Designing an antibody Fv against an Aeropyrum camini thioredoxin

The target is a thiol-disulfide isomerase and thioredoxin from Aeropyrum camini. The binding site spans helices, neighbouring loops and a few strand residues.

Target sequence: MDGRMTKIVTAKDVKDVLRELDSSKKVVIDFWSPYCKPCEIIDKILLQLIESGECKDMTIIKVNAVETPEAILTFSVLGLPTLILYEDGKEKARFYGAKDVEEIKEMLKC

Starting Fv: VH: EVKLVESGGGLVKPGGSLKLSCTASGITLKRYAMSWVRQIPEKRLEWVASIKINGRTYYPDSVKGRFTISRDNVRNILYLQMSSLRSEDTALYYCARLTNKAYWGQGTLVTVSS VL: DIVMTQAAFSNPVTLGTSASISCRSTKSVYSFDGTIFLYWYLQKPGQSPQLLIYQGSKRASGVPDRFSSSGSGTDFTLRISRVEAEDVGVYYCAQLSVRSDTFGGGTKLEIK

Binder residues are marked VH or VL, and all others belong to the target. Numbering is sequential along each chain, with no antibody scheme applied. Every structure and every effect on binding here is a computed prediction, not a measurement. Each design alters the running best, which at first is the starting Fv.

1. Problem: VL L96, in CDR-L3, grazes target L73. Suppose we introduce L96->D: what happens to binding? Solution: Predicted binding decreases sharply, and the variant cannot be placed reliably on the target. A carboxylate is probably costly to bury beside a leucine. The starting Fv remains the running best.

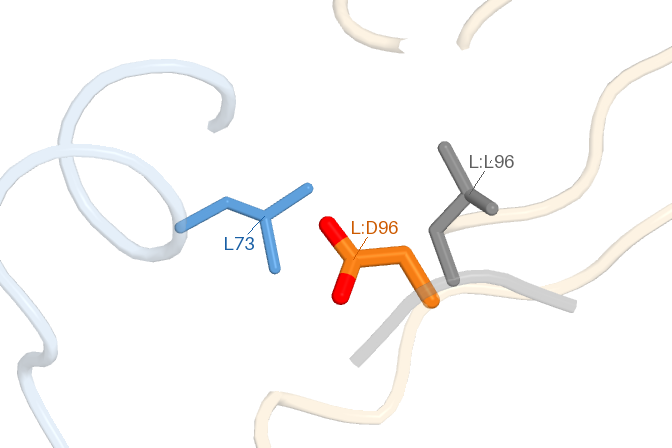
VL L96->D near target L73, overlaid on the earlier design's pose, with the old side chain gray, the new one orange and the target blue. Each close-up shows one of several predicted models, with close polar atoms joined by dashes; the text counts only contacts that most of the models share.

2. Problem: VL D33, in CDR-L1, rests against target A65 and V66 and hydrogen-bonds to the V66 backbone. Does D33->G hurt or help? Solution: It is predicted to help. Glycine only brushes V66, while VL F32 gains contact with A65 and VL F37 loses I72. Removing a charge from this nonpolar loop may be worth more than the hydrogen bond. This design becomes the running best.

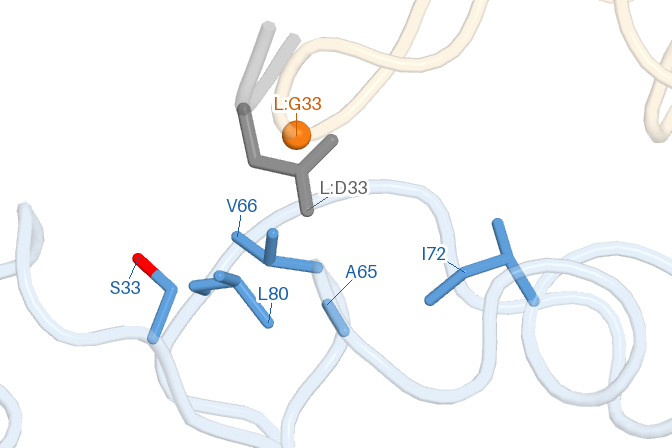
VL D33->G with target S33, A65, V66, I72 and L80.

3. Problem: VH R97, in CDR-H3, forms a salt bridge with target E70. Is the R97->P variant a stronger or weaker binder? Solution: Neither: it is modelled about on par with the running best and is not kept. Proline makes no lasting contact, and VH T99 and N100 stop packing against E70. These interactions apparently add little net benefit.

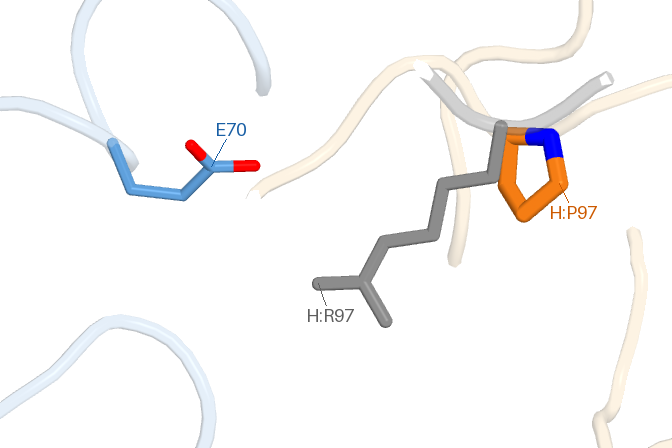
VH R97->P with target E70.

4. Problem: VH A33, in CDR-H1, has no consistent contact with the target. Is the A33->L variant predicted to be the better binder? Solution: Yes, predicted better. Leucine reaches L73 on a target helix, probably covering nonpolar surface that alanine is too short to meet. The replacement joins VL G33 in the running best.

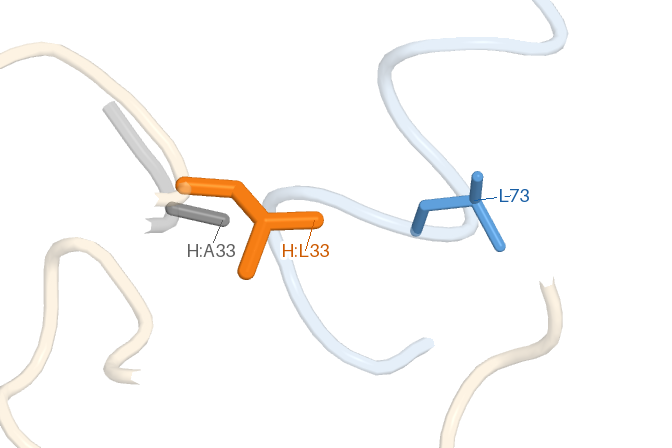
VH A33->L with target L73.

5. Problem: VH N54, in CDR-H2, lies against target E91 and hydrogen-bonds to it. Does N54->Y hurt binding? Solution: Yes, it hurts predicted binding badly and is dropped. Tyrosine meets L21 and Y86 instead, VH K52 gains a hydrogen bond to S76, and VL V98 picks up I72 and L73. The added contacts seemingly cannot make up for the small amide's fit against E91.

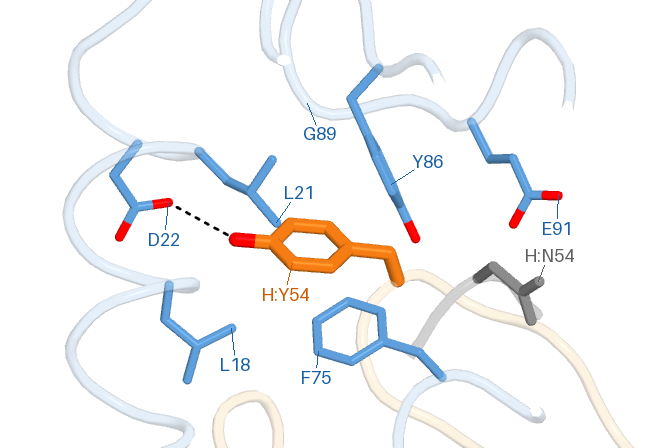
VH N54->Y with target L21, Y86, E91 and their neighbours.

6. Problem: VH R97 still pairs with target E70. What happens to binding if we introduce R97->Q? Solution: Computed binding stays put, as does the running best. Neutral glutamine gives up the salt bridge and scarcely reaches E70. As with proline, the charge pair looks dispensable, perhaps because its attraction is offset by the cost of taking water away from both partners.

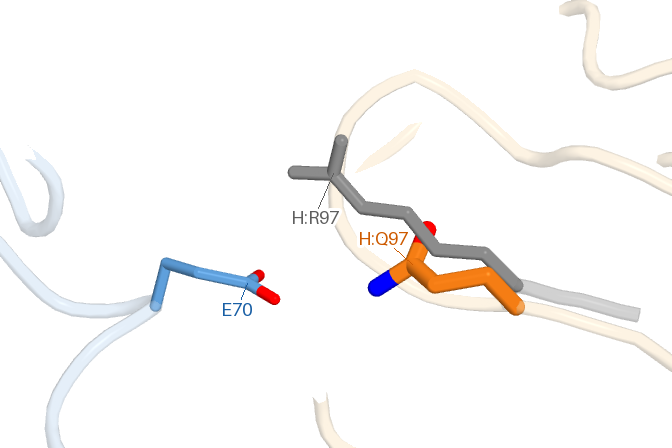
VH R97->Q with target E70.

7. Problem: VH R31, in CDR-H1, leans on target L18 and forms a salt bridge with D22. Say whether R31->S hurts or helps. Solution: It hurts in the prediction, so arginine stays. Serine keeps the L18 contact but loses D22, suggesting that this salt bridge matters more than the one to E70.

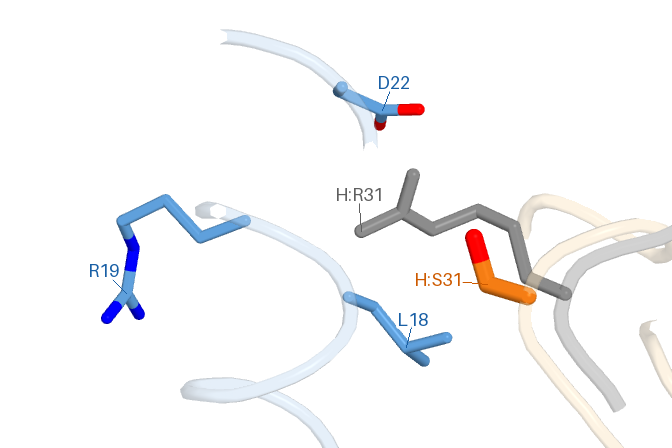
VH R31->S with target L18, R19 and D22.

8. Problem: VL Y39, in CDR-L1, lightly touches target L73. Is the Y39->F variant stronger or weaker than the running best? Solution: It is predicted weaker and is set aside. Without the hydroxyl, the ring has no stable target contact. So faint a contact hardly explains the loss, though the hydroxyl may also support the Fv's own structure.

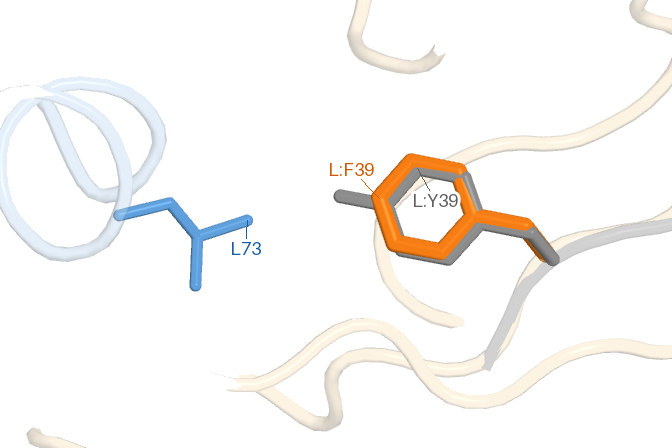
VL Y39->F with target L73.

9. Problem: VL F37, in CDR-L1, sits against target P69 and L73. Should we expect F37->L to give the better binder? Solution: No, it is predicted worse, and phenylalanine stays. Leucine meets the same residues, while VL F32 gains V77 and VL T35 hydrogen-bonds to the V66 backbone. The contacts show no clear cause, but a broad ring may cover this helix better than a branched chain.

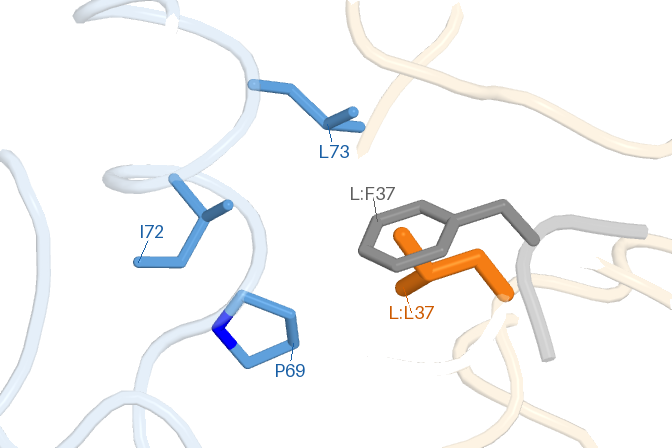
VL F37->L with target P69, I72 and L73.

10. Problem: VH I53, in CDR-H2, nestles against target T74 and F75. Does I53->D hurt binding? Solution: Yes, predicted binding suffers severely, and no trustworthy arrangement of the complex emerges. Aspartate would probably have to shed water against a largely nonpolar patch with little in return. The running best keeps isoleucine.

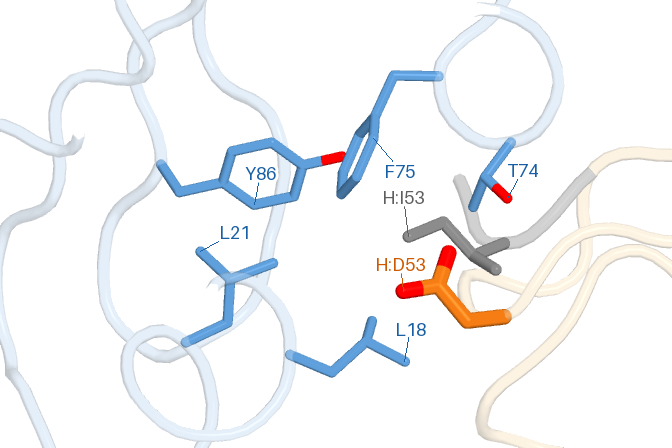
VH I53->D with target L18, L21, T74, F75 and Y86.

11. Problem: VL Y30, in CDR-L1, skims target I72, L73 and V77. If we make Y30->F, what happens to binding? Solution: Modelled binding holds about level, and the replacement is not carried forward. Phenylalanine settles more closely on I72 and L73 but leaves V77. The hydroxyl appears unnecessary here, unlike that of VL Y39.

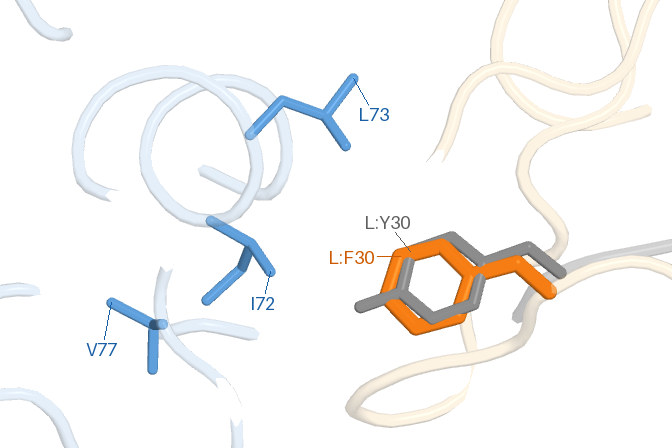
VL Y30->F with target I72, L73 and V77.

12. Problem: VH Y58, in CDR-H2, hydrogen-bonds to target S76. Will Y58->W help or hurt? Solution: It is expected to hurt, so tyrosine stays. Tryptophan makes only glancing contact with S76, although VL V98 gains I72 and L73. The bulkier ring probably cannot put a polar group where the tyrosine hydroxyl sits.

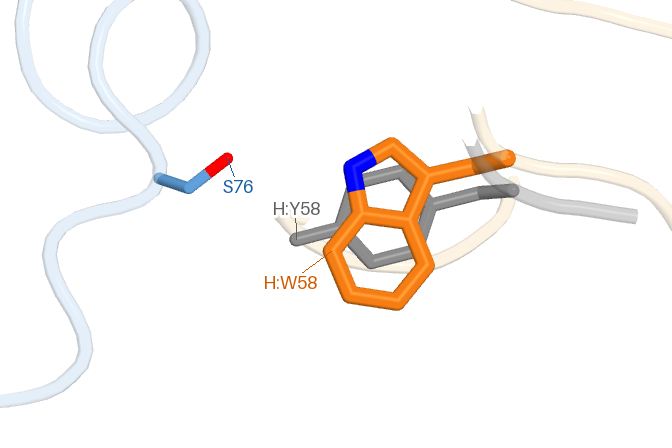
VH Y58->W with target S76.

13. Problem: VH R56, in CDR-H2, lies near another positive charge, target R94. Does R56->G make a stronger or weaker binder? Solution: A far weaker one by prediction, and it is discarded. Glycine holds no target contact, and VH L33 loses L73 while VL V98 gains I72 and L73. Relieving repulsion cannot explain this result. Glycine may loosen the loop and shift the interface.

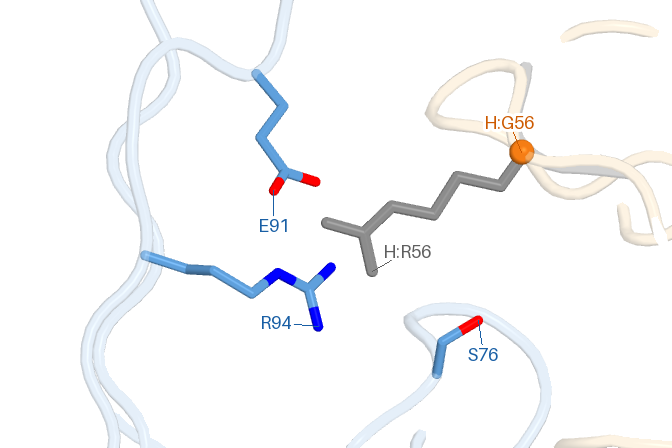
VH R56->G with target S76, E91 and R94.

14. Problem: VL G33 just reaches target V66. Is the G33->N variant predicted to bind better? Solution: No, it is predicted comparable, and the running best is unchanged. Asparagine hydrogen-bonds to target S33 without evident gain. Since this neutral amide matches glycine, the similarly sized aspartate was probably held back by its charge.

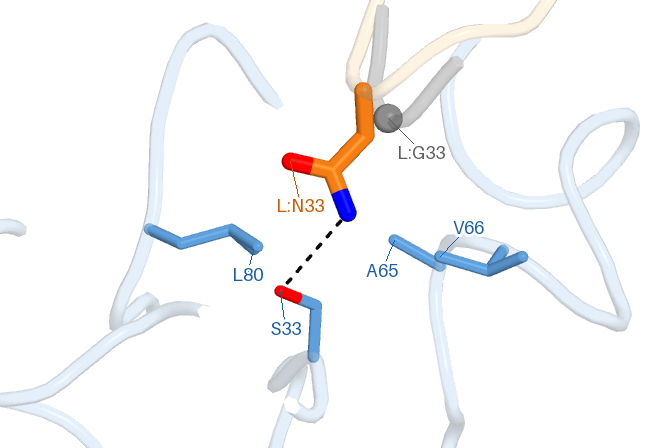
VL G33->N with target S33, A65, V66 and L80.

15. Problem: VL G33 still has only its light contact with target V66. Does G33->A hurt binding? Solution: No, it helps predicted binding. The methyl group fits against A65, probably adding nonpolar contact without the cost of burying a polar group, and it may also steady the loop. This design becomes the running best.

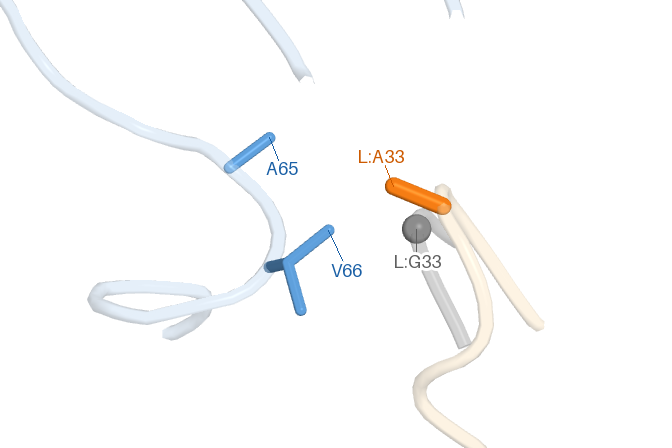
VL G33->A with target A65 and V66.

16. Problem: VL L96 remains in marginal contact with target L73. What does introducing L96->F do to binding? Solution: Computed binding decreases, so leucine stays. The larger ring still only grazes L73. Taken with the aspartate result, this suggests that the position needs leucine's shape as well as its nonpolar character.

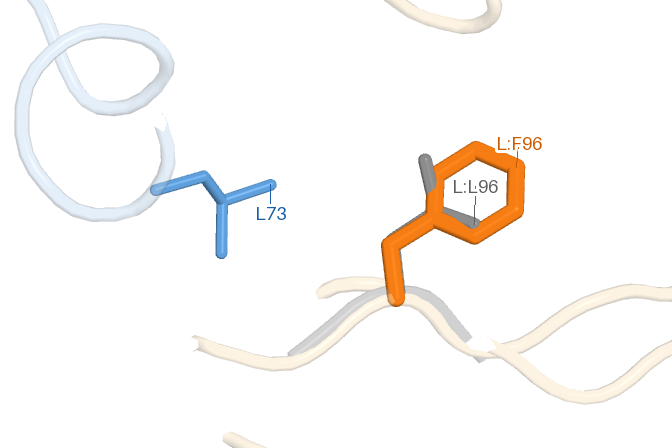
VL L96->F with target L73.

17. Problem: VH I53 presses against target T74 and F75. Say whether I53->V hurts or helps. Solution: Neither, according to the prediction, and it is not adopted. Valine keeps both contacts and adds L18, while VH Y32 meets L18 and VH N54 settles against E91. Given the aspartate result, nonpolar character seems to matter more here than one extra carbon.

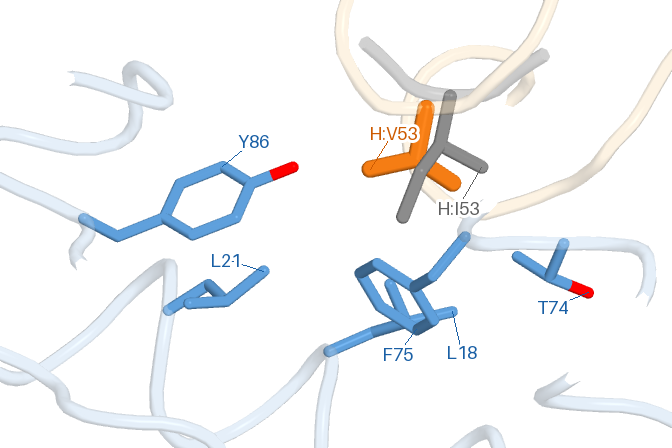
VH I53->V with target L18, L21, T74, F75 and Y86.

The overall best is design 15, which carries VH A33->L + VL D33->A, the latter reached by way of glycine. It is predicted to bind far better than the starting Fv, and its interface is modelled with confidence.

Final Fv: VH: EVKLVESGGGLVKPGGSLKLSCTASGITLKRYLMSWVRQIPEKRLEWVASIKINGRTYYPDSVKGRFTISRDNVRNILYLQMSSLRSEDTALYYCARLTNKAYWGQGTLVTVSS VL: DIVMTQAAFSNPVTLGTSASISCRSTKSVYSFAGTIFLYWYLQKPGQSPQLLIYQGSKRASGVPDRFSSSGSGTDFTLRISRVEAEDVGVYYCAQLSVRSDTFGGGTKLEIK

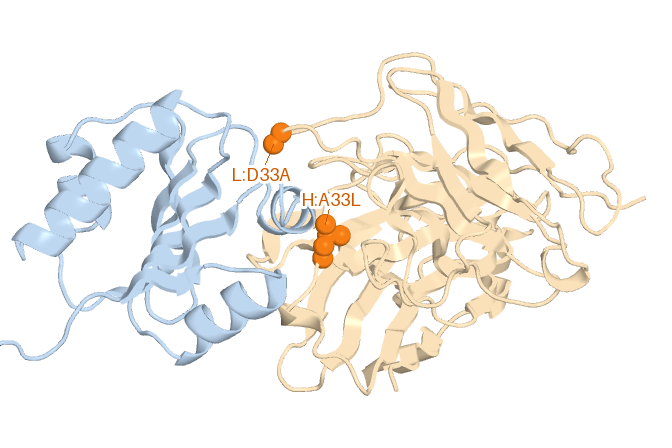
The final complex, with the target pale blue, the binder pale orange and the side chains from VH A33->L + VL D33->A as orange spheres.

What, then, does this target want from a binder? The predictions favor well-fitted nonpolar side chains around target P69 and L73: leucine at VH 33 and VL 96, and phenylalanine at VL 37. Beside target A65 and V66, alanine is the best of the residues tried at VL 33. Against T74 and F75, either isoleucine or valine serves at VH 53.

Among polar contacts, the predictions favor keeping VH R31 for target D22, VH N54 for E91 and VH Y58 for S76. They also favor VH R56 and VL Y39, for less clear reasons. VH 97 tolerates losing its salt bridge, and VL 30 its hydroxyl.

They argue against aspartate at VH 53, VL 96 or VL 33, against larger aromatic side chains at VH 54, VH 58 or VL 96, and against glycine at VH 56.